# Editing a nanobody against a Trm112p-like protein

The target is a Trm112p-like protein from the archaeal group Nitrososphaerota, or possibly one domain of it. Its binding site consists mostly of loops and mixes hydrophobic side chains with charged ones.

Target sequence: MNKTMIDILACPIDKNHPLELFEIKEKENVVSEGALFCPKCSRFYPIIEEIPIMLPDELRDKKQEIQFLENFKDKLPEKIITKANPWHL

Starting nanobody, 118 residues: EVQLVESGGGLVQPGRSLTLSCAASGFTVSDAVTGWYRQAPGKQRELVAAIVEESIIYADSVKGRFTISRDNAKNSIYLQMNSLRPEDTALYYCAAWALVDGKLRRYWGQGTQVTVSS

Backbone model:
Amino acid sequence: MNKTMIDILACPIDKNHPLELFEIKEKENVVSEGALFCPKCSRFYPIIEEIPIMLPDELRDKKQEIQFLENFKDKLPEKIITKANPWHL
Amino acid sequence: EVQLVESGGGLVQPGRSLTLSCAASGFTVSDAVTGWYRQAPGKQRELVAAIVEESIIYADSVKGRFTISRDNAKNSIYLQMNSLRPEDTALYYCAAWALVDGKLRRYWGQGTQVTVSS
Repeated sequence: MNKTMIDILACPIDKNHPLELFEIKEKENVVSEGALFCPKCSRFYPIIEEIPIMLPDELRDKKQEIQFLENFKDKLPEKIITKANPWHL
Repeated sequence: EVQLVESGGGLVQPGRSLTLSCAASGFTVSDAVTGWYRQAPGKQRELVAAIVEESIIYADSVKGRFTISRDNAKNSIYLQMNSLRPEDTALYYCAAWALVDGKLRRYWGQGTQVTVSS
């Protein structure tokens, strides 16, 4: 995800803008791994292979996203890891 | 069961245009995150464009020249590539993140070659 896209992305659930960006891996102003966070509903959205996976809850995979949180618990803030919606550690 | 089939690649001169197409089956494109990636020889695969809900993402290198679109009736996504440059030469892949049988997975097409040379 190009970092400038944060200026146009909105939460798919509540349309809140702007979202907060947390970078895990970056190359040349592109976030390849990271997370977006909606401060209004406290949802997070993983960024995988440069794409934010911004889907409604019923189209998301809890098991996969719990594994994402486990893998990056030392690199993401507590409001995502232990307190975020739709699930957390 | 899930398939992504790309078409529309070829050899073109710099400054010309191509349209890539991707026909999807086994999932609904409007329920997925869909896009195009490319891989040039000796380079890592990189995102070109994606449709994420109601937003569109472009790589900086293609912004203003490429346009991604979706046709829900045909369950297809497209990449209009204008003002092509030699550095756009790559294998272009259609990709989707979709929930199928309760699992969110990434699916790839076979790729279509785009070659831009004089």

Numbering is sequential along each chain, not by an antibody scheme. All structures and effects of edits are computed rather than measured.

At the start, binder framework residues Y37 and L47, along with A50 in CDR2, surround target I51. The binder's V33, V52 and W97 cover nearby hydrophobic residues, while its E54 and R106 form salt bridges to target K15 and E49, respectively. Each round edits the running best, initially this design.

## Round 1: R106Q

In which direction does predicted affinity move with R106Q?

Prediction: Sharply downward. Binder R106, in CDR3, lies against target E49 and forms a salt bridge with it. With glutamine, no reliable binding arrangement emerges, suggesting that a neutral polar group cannot replace the positive charge. R106 stays.

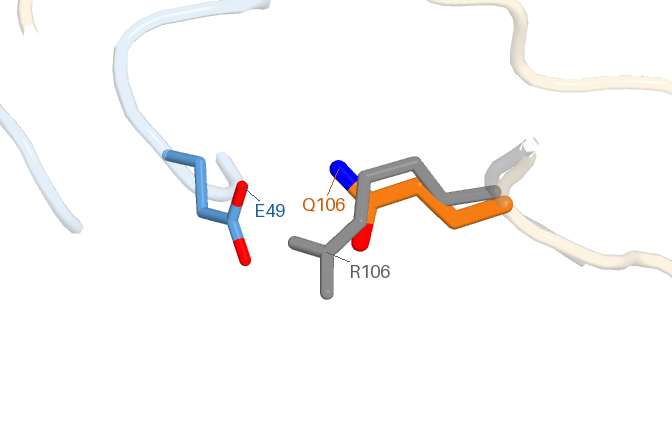
R106Q overlaid on the earlier pose near target E49, with the old side chain gray, the new one orange and the target blue. Throughout, dashed lines are the polar contacts of just the one model drawn; only those that persist from model to model count as bonds in the text.

## Round 2: I57W/R106Y

Can the I57W/R106Y variant be expected to out-bind the running best?

Prediction: No, it falls far short. Binder I57, in CDR2, rests on target M5 and P52, but the variant's placement is too uncertain to read new contacts. Losing the R106 charge could suffice as an explanation, leaving tryptophan's effect unknown. Neither edit is kept.

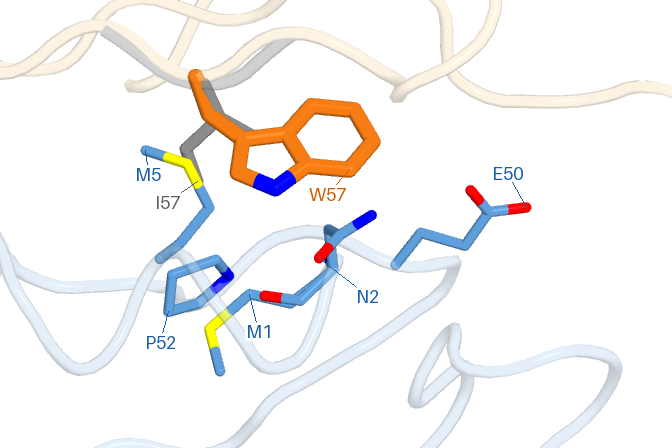
I57W overlaid on the earlier pose, near target M5, E50 and P52.

## Round 3: L99I

Is L99I harmful or helpful to predicted binding?

Prediction: Very harmful, apparently. Binder L99, in CDR3, contacts target L59, whereas the isoleucine variant has no dependable fit. Isoleucine is equally large but branches closer to the backbone, which may disturb the loop. The edit is dropped.

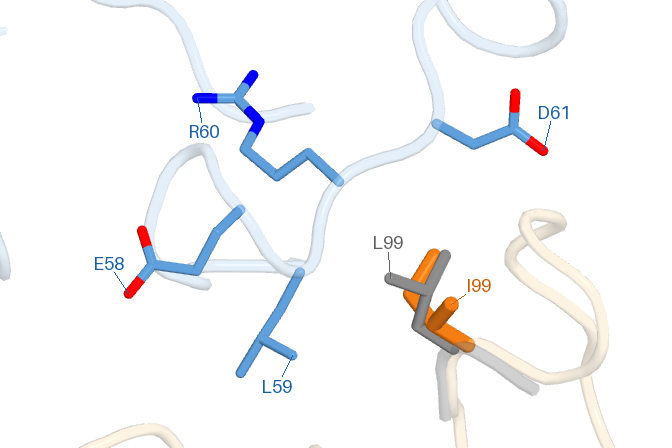
L99I beside target E58, L59, R60 and D61.

## Round 4: V33Y/E53K

Claim: the V33Y/E53K variant is a better predicted binder than the running best. Agree or disagree?

Prediction: Disagree; it is far worse. Binder V33 (CDR1) touches target L55, and binder E53 (CDR2) touches target P12. The variant cannot be placed reliably. Tyrosine's bulk or the charge reversal could be responsible, and both edits are discarded.

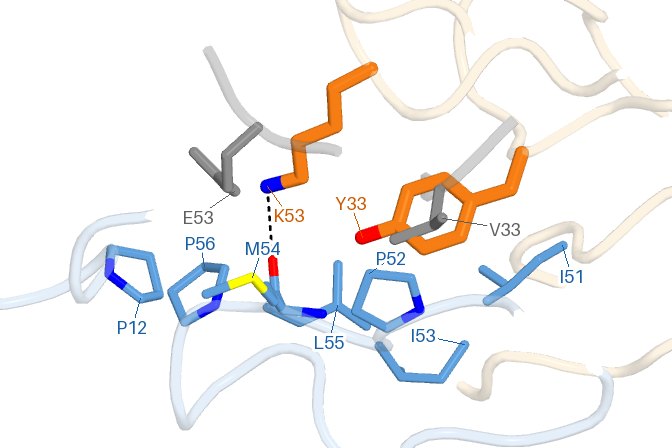
V33Y/E53K among target residues including P12, M54 and L55.

## Round 5: L99V/L104N

If L99V/L104N were the only difference from the running best, would predicted binding remain the same?

Prediction: No, it would decrease greatly. In CDR3, binder L99 meets target L59, while binder L104 makes backbone hydrogen bonds to target D61 and Q64. The variant yields no convincing complex. Valine branches early like isoleucine, making it a suspect, though asparagine may contribute. Both leucines stay.

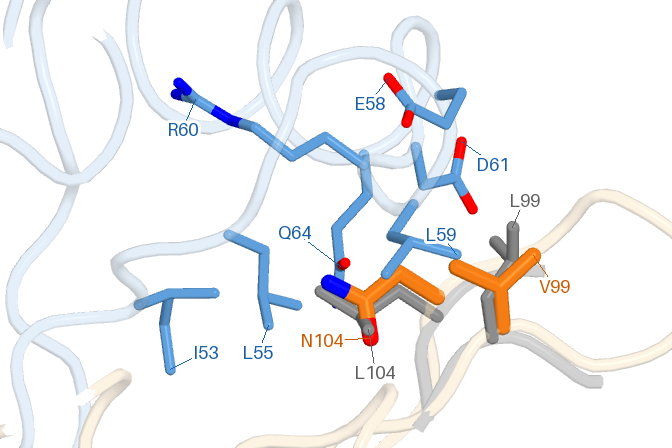
L99V/L104N near target L55, L59, D61 and Q64.

## Round 6: S55Y/L99S

In terms of predicted binding, is S55Y/L99S an improvement or a regression?

Prediction: An improvement. Binder S55, in CDR2, only grazes target I8 and L9. Tyrosine packs against both and hydrogen-bonds to the backbone of target A10. Binder S99 keeps the contact with target L59. Elsewhere, binder Y37 gains packing against target E49 and binder L104 against target L55, while binder D31 leaves target L59.

A ring tipped with a hydroxyl suits a hydrophobic patch beside exposed backbone, so tyrosine plausibly helps, although neither edit is isolated. Both enter the running best.

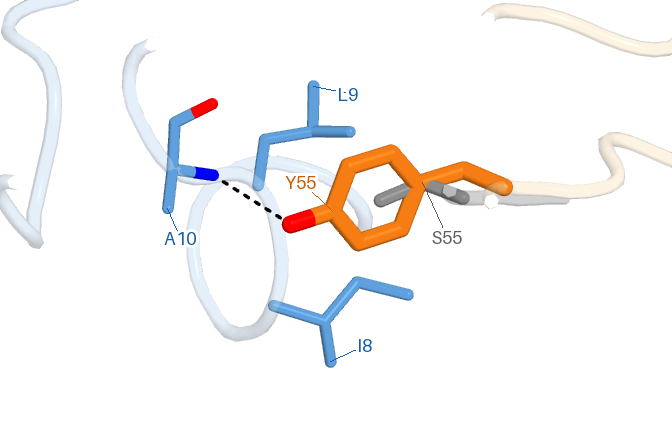
S55Y beside target I8, L9 and A10.

## Round 7: G102K

In which direction does predicted affinity move with G102K?

Prediction: Nowhere; it stays about level. Binder G102, in CDR3, brushes target R60 and D61. Lysine merely brushes D61, forming no salt bridge despite the opposite charge. The edit is not kept.

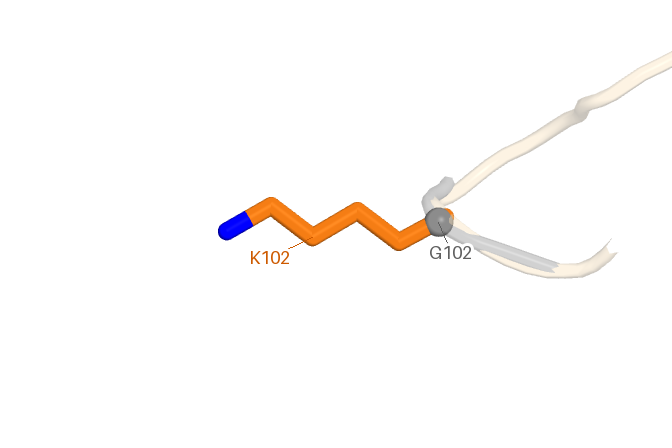
G102K, with no target residue close enough to draw.

## Round 8: I57M

Can the I57M variant be expected to out-bind the running best?

Prediction: No, it roughly ties. Methionine preserves the packing against target M5 and P52 and also reaches target M1. Touching a possibly mobile chain end may be worth little. The running best keeps I57.

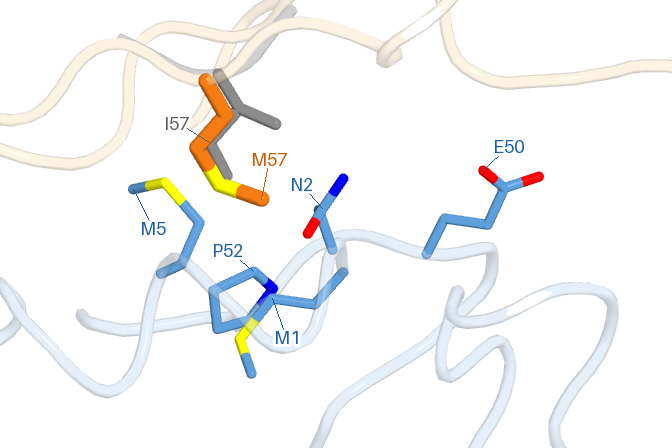
I57M near target M1, M5 and P52.

## Round 9: E54R/Y55I

Is E54R/Y55I harmful or helpful to predicted binding?

Prediction: Harmful, apparently. Binder E54 pairs with target K15, whereas arginine brings two positive charges together. Binder I55 still touches target L9 but loses tyrosine's packing on target I8 and hydrogen bond to target A10. Either change could hurt, and neither is kept.

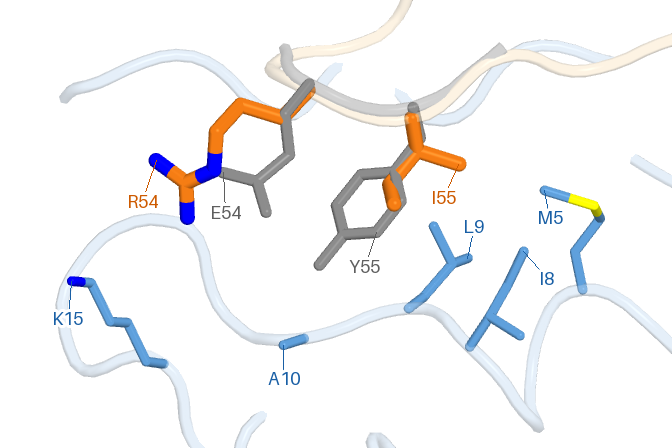
E54R/Y55I near target I8, L9, A10 and K15.

## Round 10: Y55A/W97F

Claim: the Y55A/W97F variant is a better predicted binder than the running best. Agree or disagree?

Prediction: Disagree; it is worse. Alanine hardly reaches target I8 and L9, the hydrogen bond to target A10 disappears, and neighbouring binder E54 loses its salt bridge. In CDR3, phenylalanine contacts target I48 and I53 as tryptophan does. The visible losses lie in CDR2, though the smaller ring may also matter. Both edits are dropped.

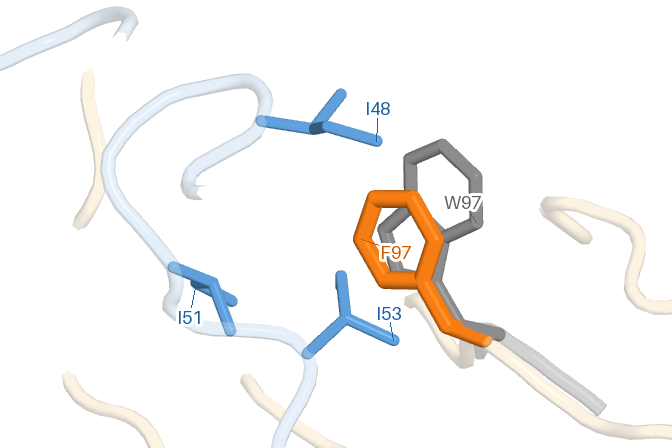
W97F beside target I48, I51 and I53.

## Round 11: Y55M/S99I

If Y55M/S99I were the only difference from the running best, would predicted binding remain the same?

Prediction: No, it would fall steeply. The variant has no trustworthy placement. Methionine lacks the hydroxyl that probably links binder Y55 to target A10, and isoleucine opposite target L59 repeats the residue disfavoured in round 3. Both may contribute, and the running best stands.

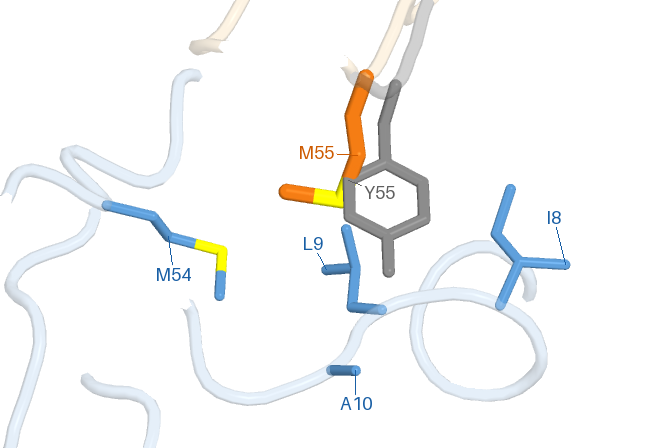
Y55M near target I8, L9, A10 and M54.

## Round 12: I57M/R106D

In terms of predicted binding, is I57M/R106D an improvement or a regression?

Prediction: A large regression. New contacts cannot be assigned reliably. Since I57M alone is neutral on this same design, suspicion falls on aspartate, which replaces the partner of target E49 with a like charge. Neither edit carries forward.

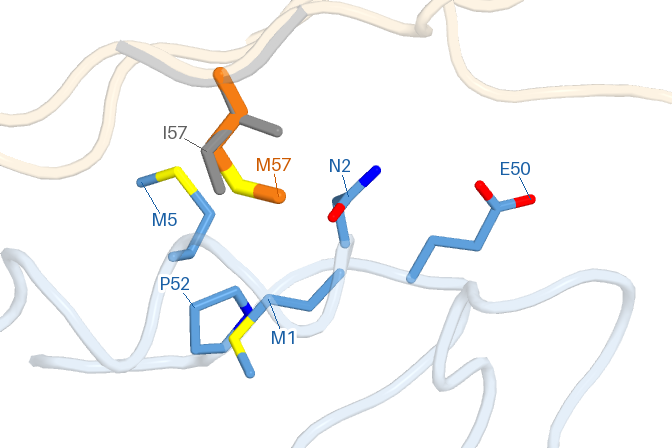
I57M overlaid on the earlier pose, near target M1, M5 and P52.

## Round 13: Y55P/R106W

In which direction does predicted affinity move with Y55P/R106W?

Prediction: Far downward. No well-defined complex emerges. Proline constrains the backbone and lacks tyrosine's reach toward target I8 and L9, while tryptophan cannot form a salt bridge with target E49. Their effects cannot be separated, and both are discarded.

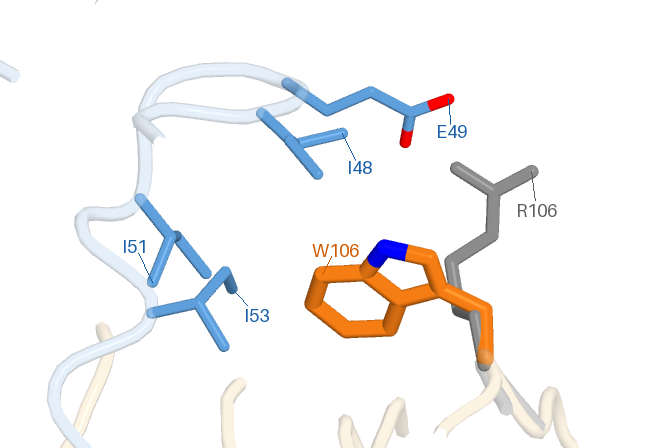
R106W overlaid on the earlier pose, near target I48, E49, I51 and I53.

## Round 14: G102M/K103F

Can the G102M/K103F variant be expected to out-bind the running best?

Prediction: No, it falls short. Both original CDR3 residues only skim the target around D61. Afterward, binder M102 has no consistent contact and F103 still skims D61. These small changes do not explain the decline. The running best is unchanged.

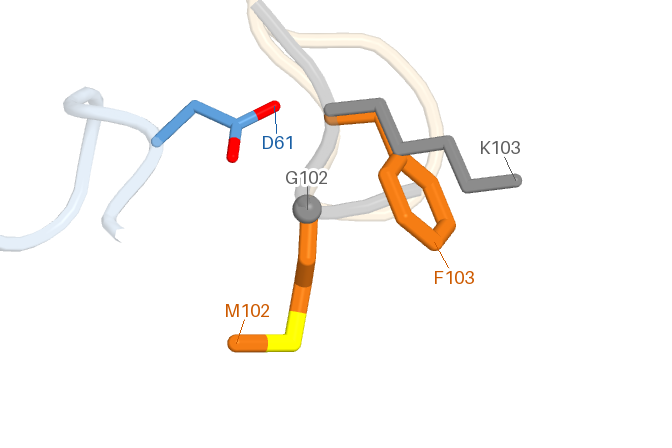
G102M/K103F near target D61.

## Round 15: E53M

Is E53M harmful or helpful to predicted binding?

Prediction: Helpful, apparently. Binder E53 lies against target P12 and M54 without a salt bridge. Methionine contacts target M54 and P56, and binder D31 regains target L59. A flexible, uncharged side chain probably suits this nonpolar patch better than a carboxylate, which is costly to take out of water. E53M joins the running best.

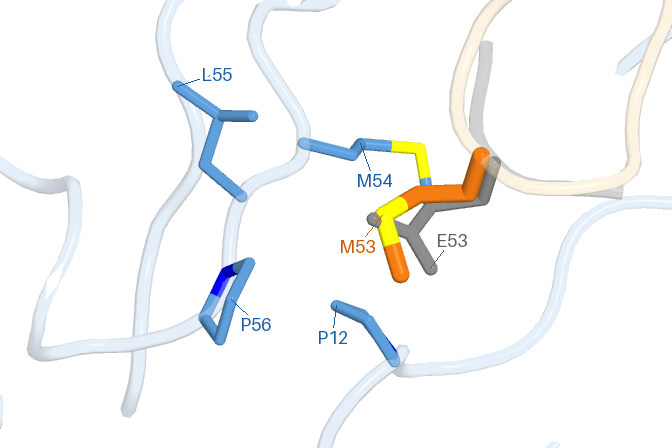
E53M among target P12, M54, L55 and P56.

## Round 16: L104Y

Claim: the L104Y variant is a better predicted binder than the running best. Agree or disagree?

Prediction: Disagree; it is much worse. Binder L104 rests on target L55 and D61, with backbone hydrogen bonds to target D61 and Q64. Tyrosine touches target I53, R60 and D61 but gives up the L55 contact and the D61 hydrogen bond. Binder V52 also loses target P52. The larger ring may shift the interface, so new contacts need not mean a better fit. L104 stays.

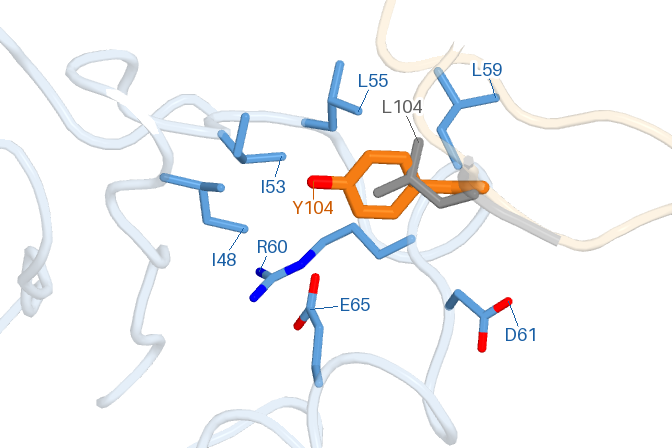
L104Y near target I53, L55, R60 and D61.

## Round 17: G102K

If G102K were the only difference from the current running best, would predicted binding remain the same?

Prediction: Yes, about the same. Glycine and lysine each make only glancing contact with target D61. As in round 7, the added charge seems too peripheral to matter, and it is not kept.

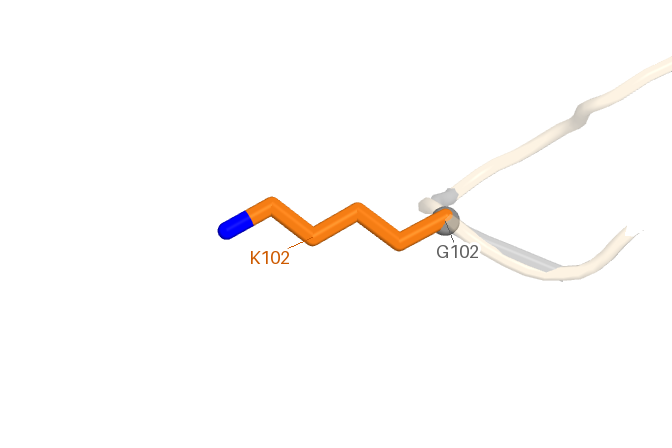
G102K, with no target residue within drawing distance.

## Round 18: T34H/I57M

In terms of predicted binding, is T34H/I57M an improvement or a regression?

Prediction: An improvement. Binder T34, in CDR1, has no stable target contact, and histidine just reaches target I51. Binder M57 retains target M5 and P52 and adds target L9, rather than M1 as in round 8.

Methionine may fill the hydrophobic patch better here, or histidine may adjust the binder's shape. Given the earlier tie for I57M alone, the gain belongs to the pair in this context. Both edits carry forward.

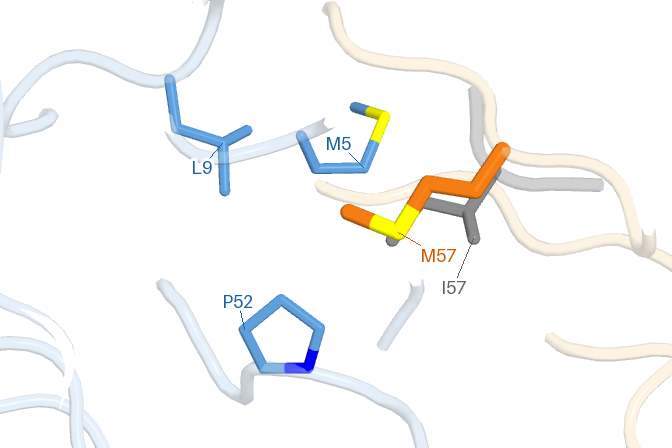
I57M beside target M5, L9 and P52.

## Round 19: V33T/G102K

In which direction does predicted affinity move with V33T/G102K?

Prediction: Strongly downward. Binder V33 packs against target L55, but threonine only grazes target I51. Binder K102 lightly touches target E58, R60 and D61. Binder Y55 loses its hydrogen bond to target A10, and binder M57 trades target L9 for M1, although binder Q44 gains a hydrogen bond to target K27.

Because G102K alone is neutral on earlier designs, the likelier cause is threonine's hydroxyl at a hydrophobic contact. Neither edit is kept.

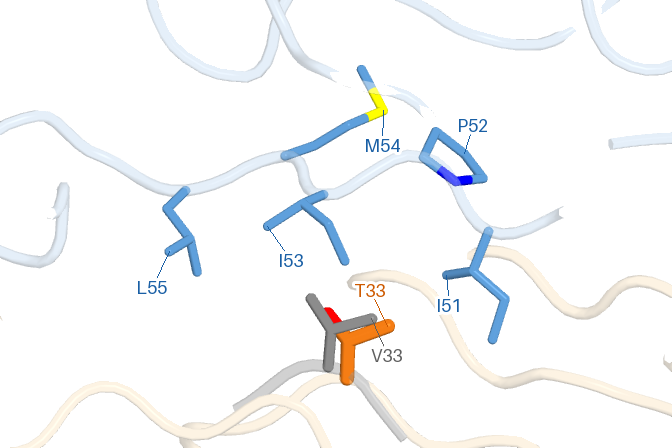
V33T near target I51, I53 and L55.

## The final design: T34H/E53M/S55Y/I57M/L99S

The overall best comes from round 18. It has a confidently modelled interface and is predicted to bind far better than the start.

Final sequence: EVQLVESGGGLVQPGRSLTLSCAASGFTVSDAVHGWYRQAPGKQRELVAAIVMEYIMYADSVKGRFTISRDNAKNSIYLQMNSLRPEDTALYYCAAWASVDGKLRRYWGQGTQVTVSS

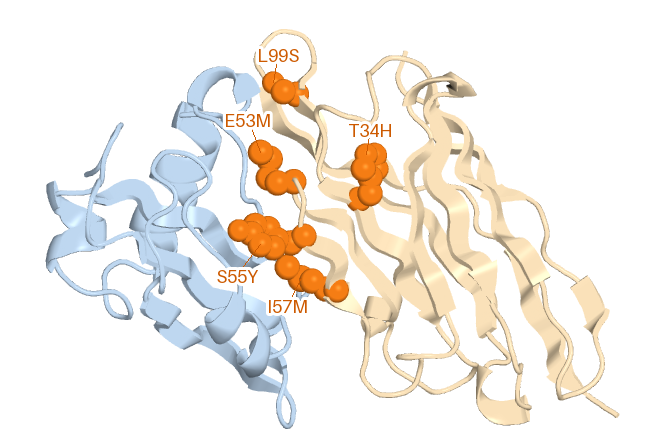
The whole final complex, with the target pale blue, the binder pale orange and side chains that differ from the start as orange spheres.

## What this target wants from a binder

The predictions favor nonpolar coverage of the target's stretch from I51 to P56, supplied by binder V33, Y37, L47, A50, V52, M53, W97 and L104. Methionine over glutamate at binder position 53 is the clearest single gain. They also favor reaching target M5, I8 and L9 with binder Y55 and M57, the tyrosine adding a hydrogen bond to the target backbone, although both gains come from paired edits.

Around this core, the predictions favor complementary charges: binder R106, joined by R45 in the final design, opposite target E49, and probably an acidic binder residue 54 opposite target K15. In CDR3, they favor leucine at 104 with its backbone bonded to target D61 and Q64, and accept serine or leucine at 99.

On the binder, they argue against removing the charge at 106, early branching at 99, tyrosine at 104 and, less certainly, bulky or polar replacements for V33. Lysine at 102 brings no predicted benefit.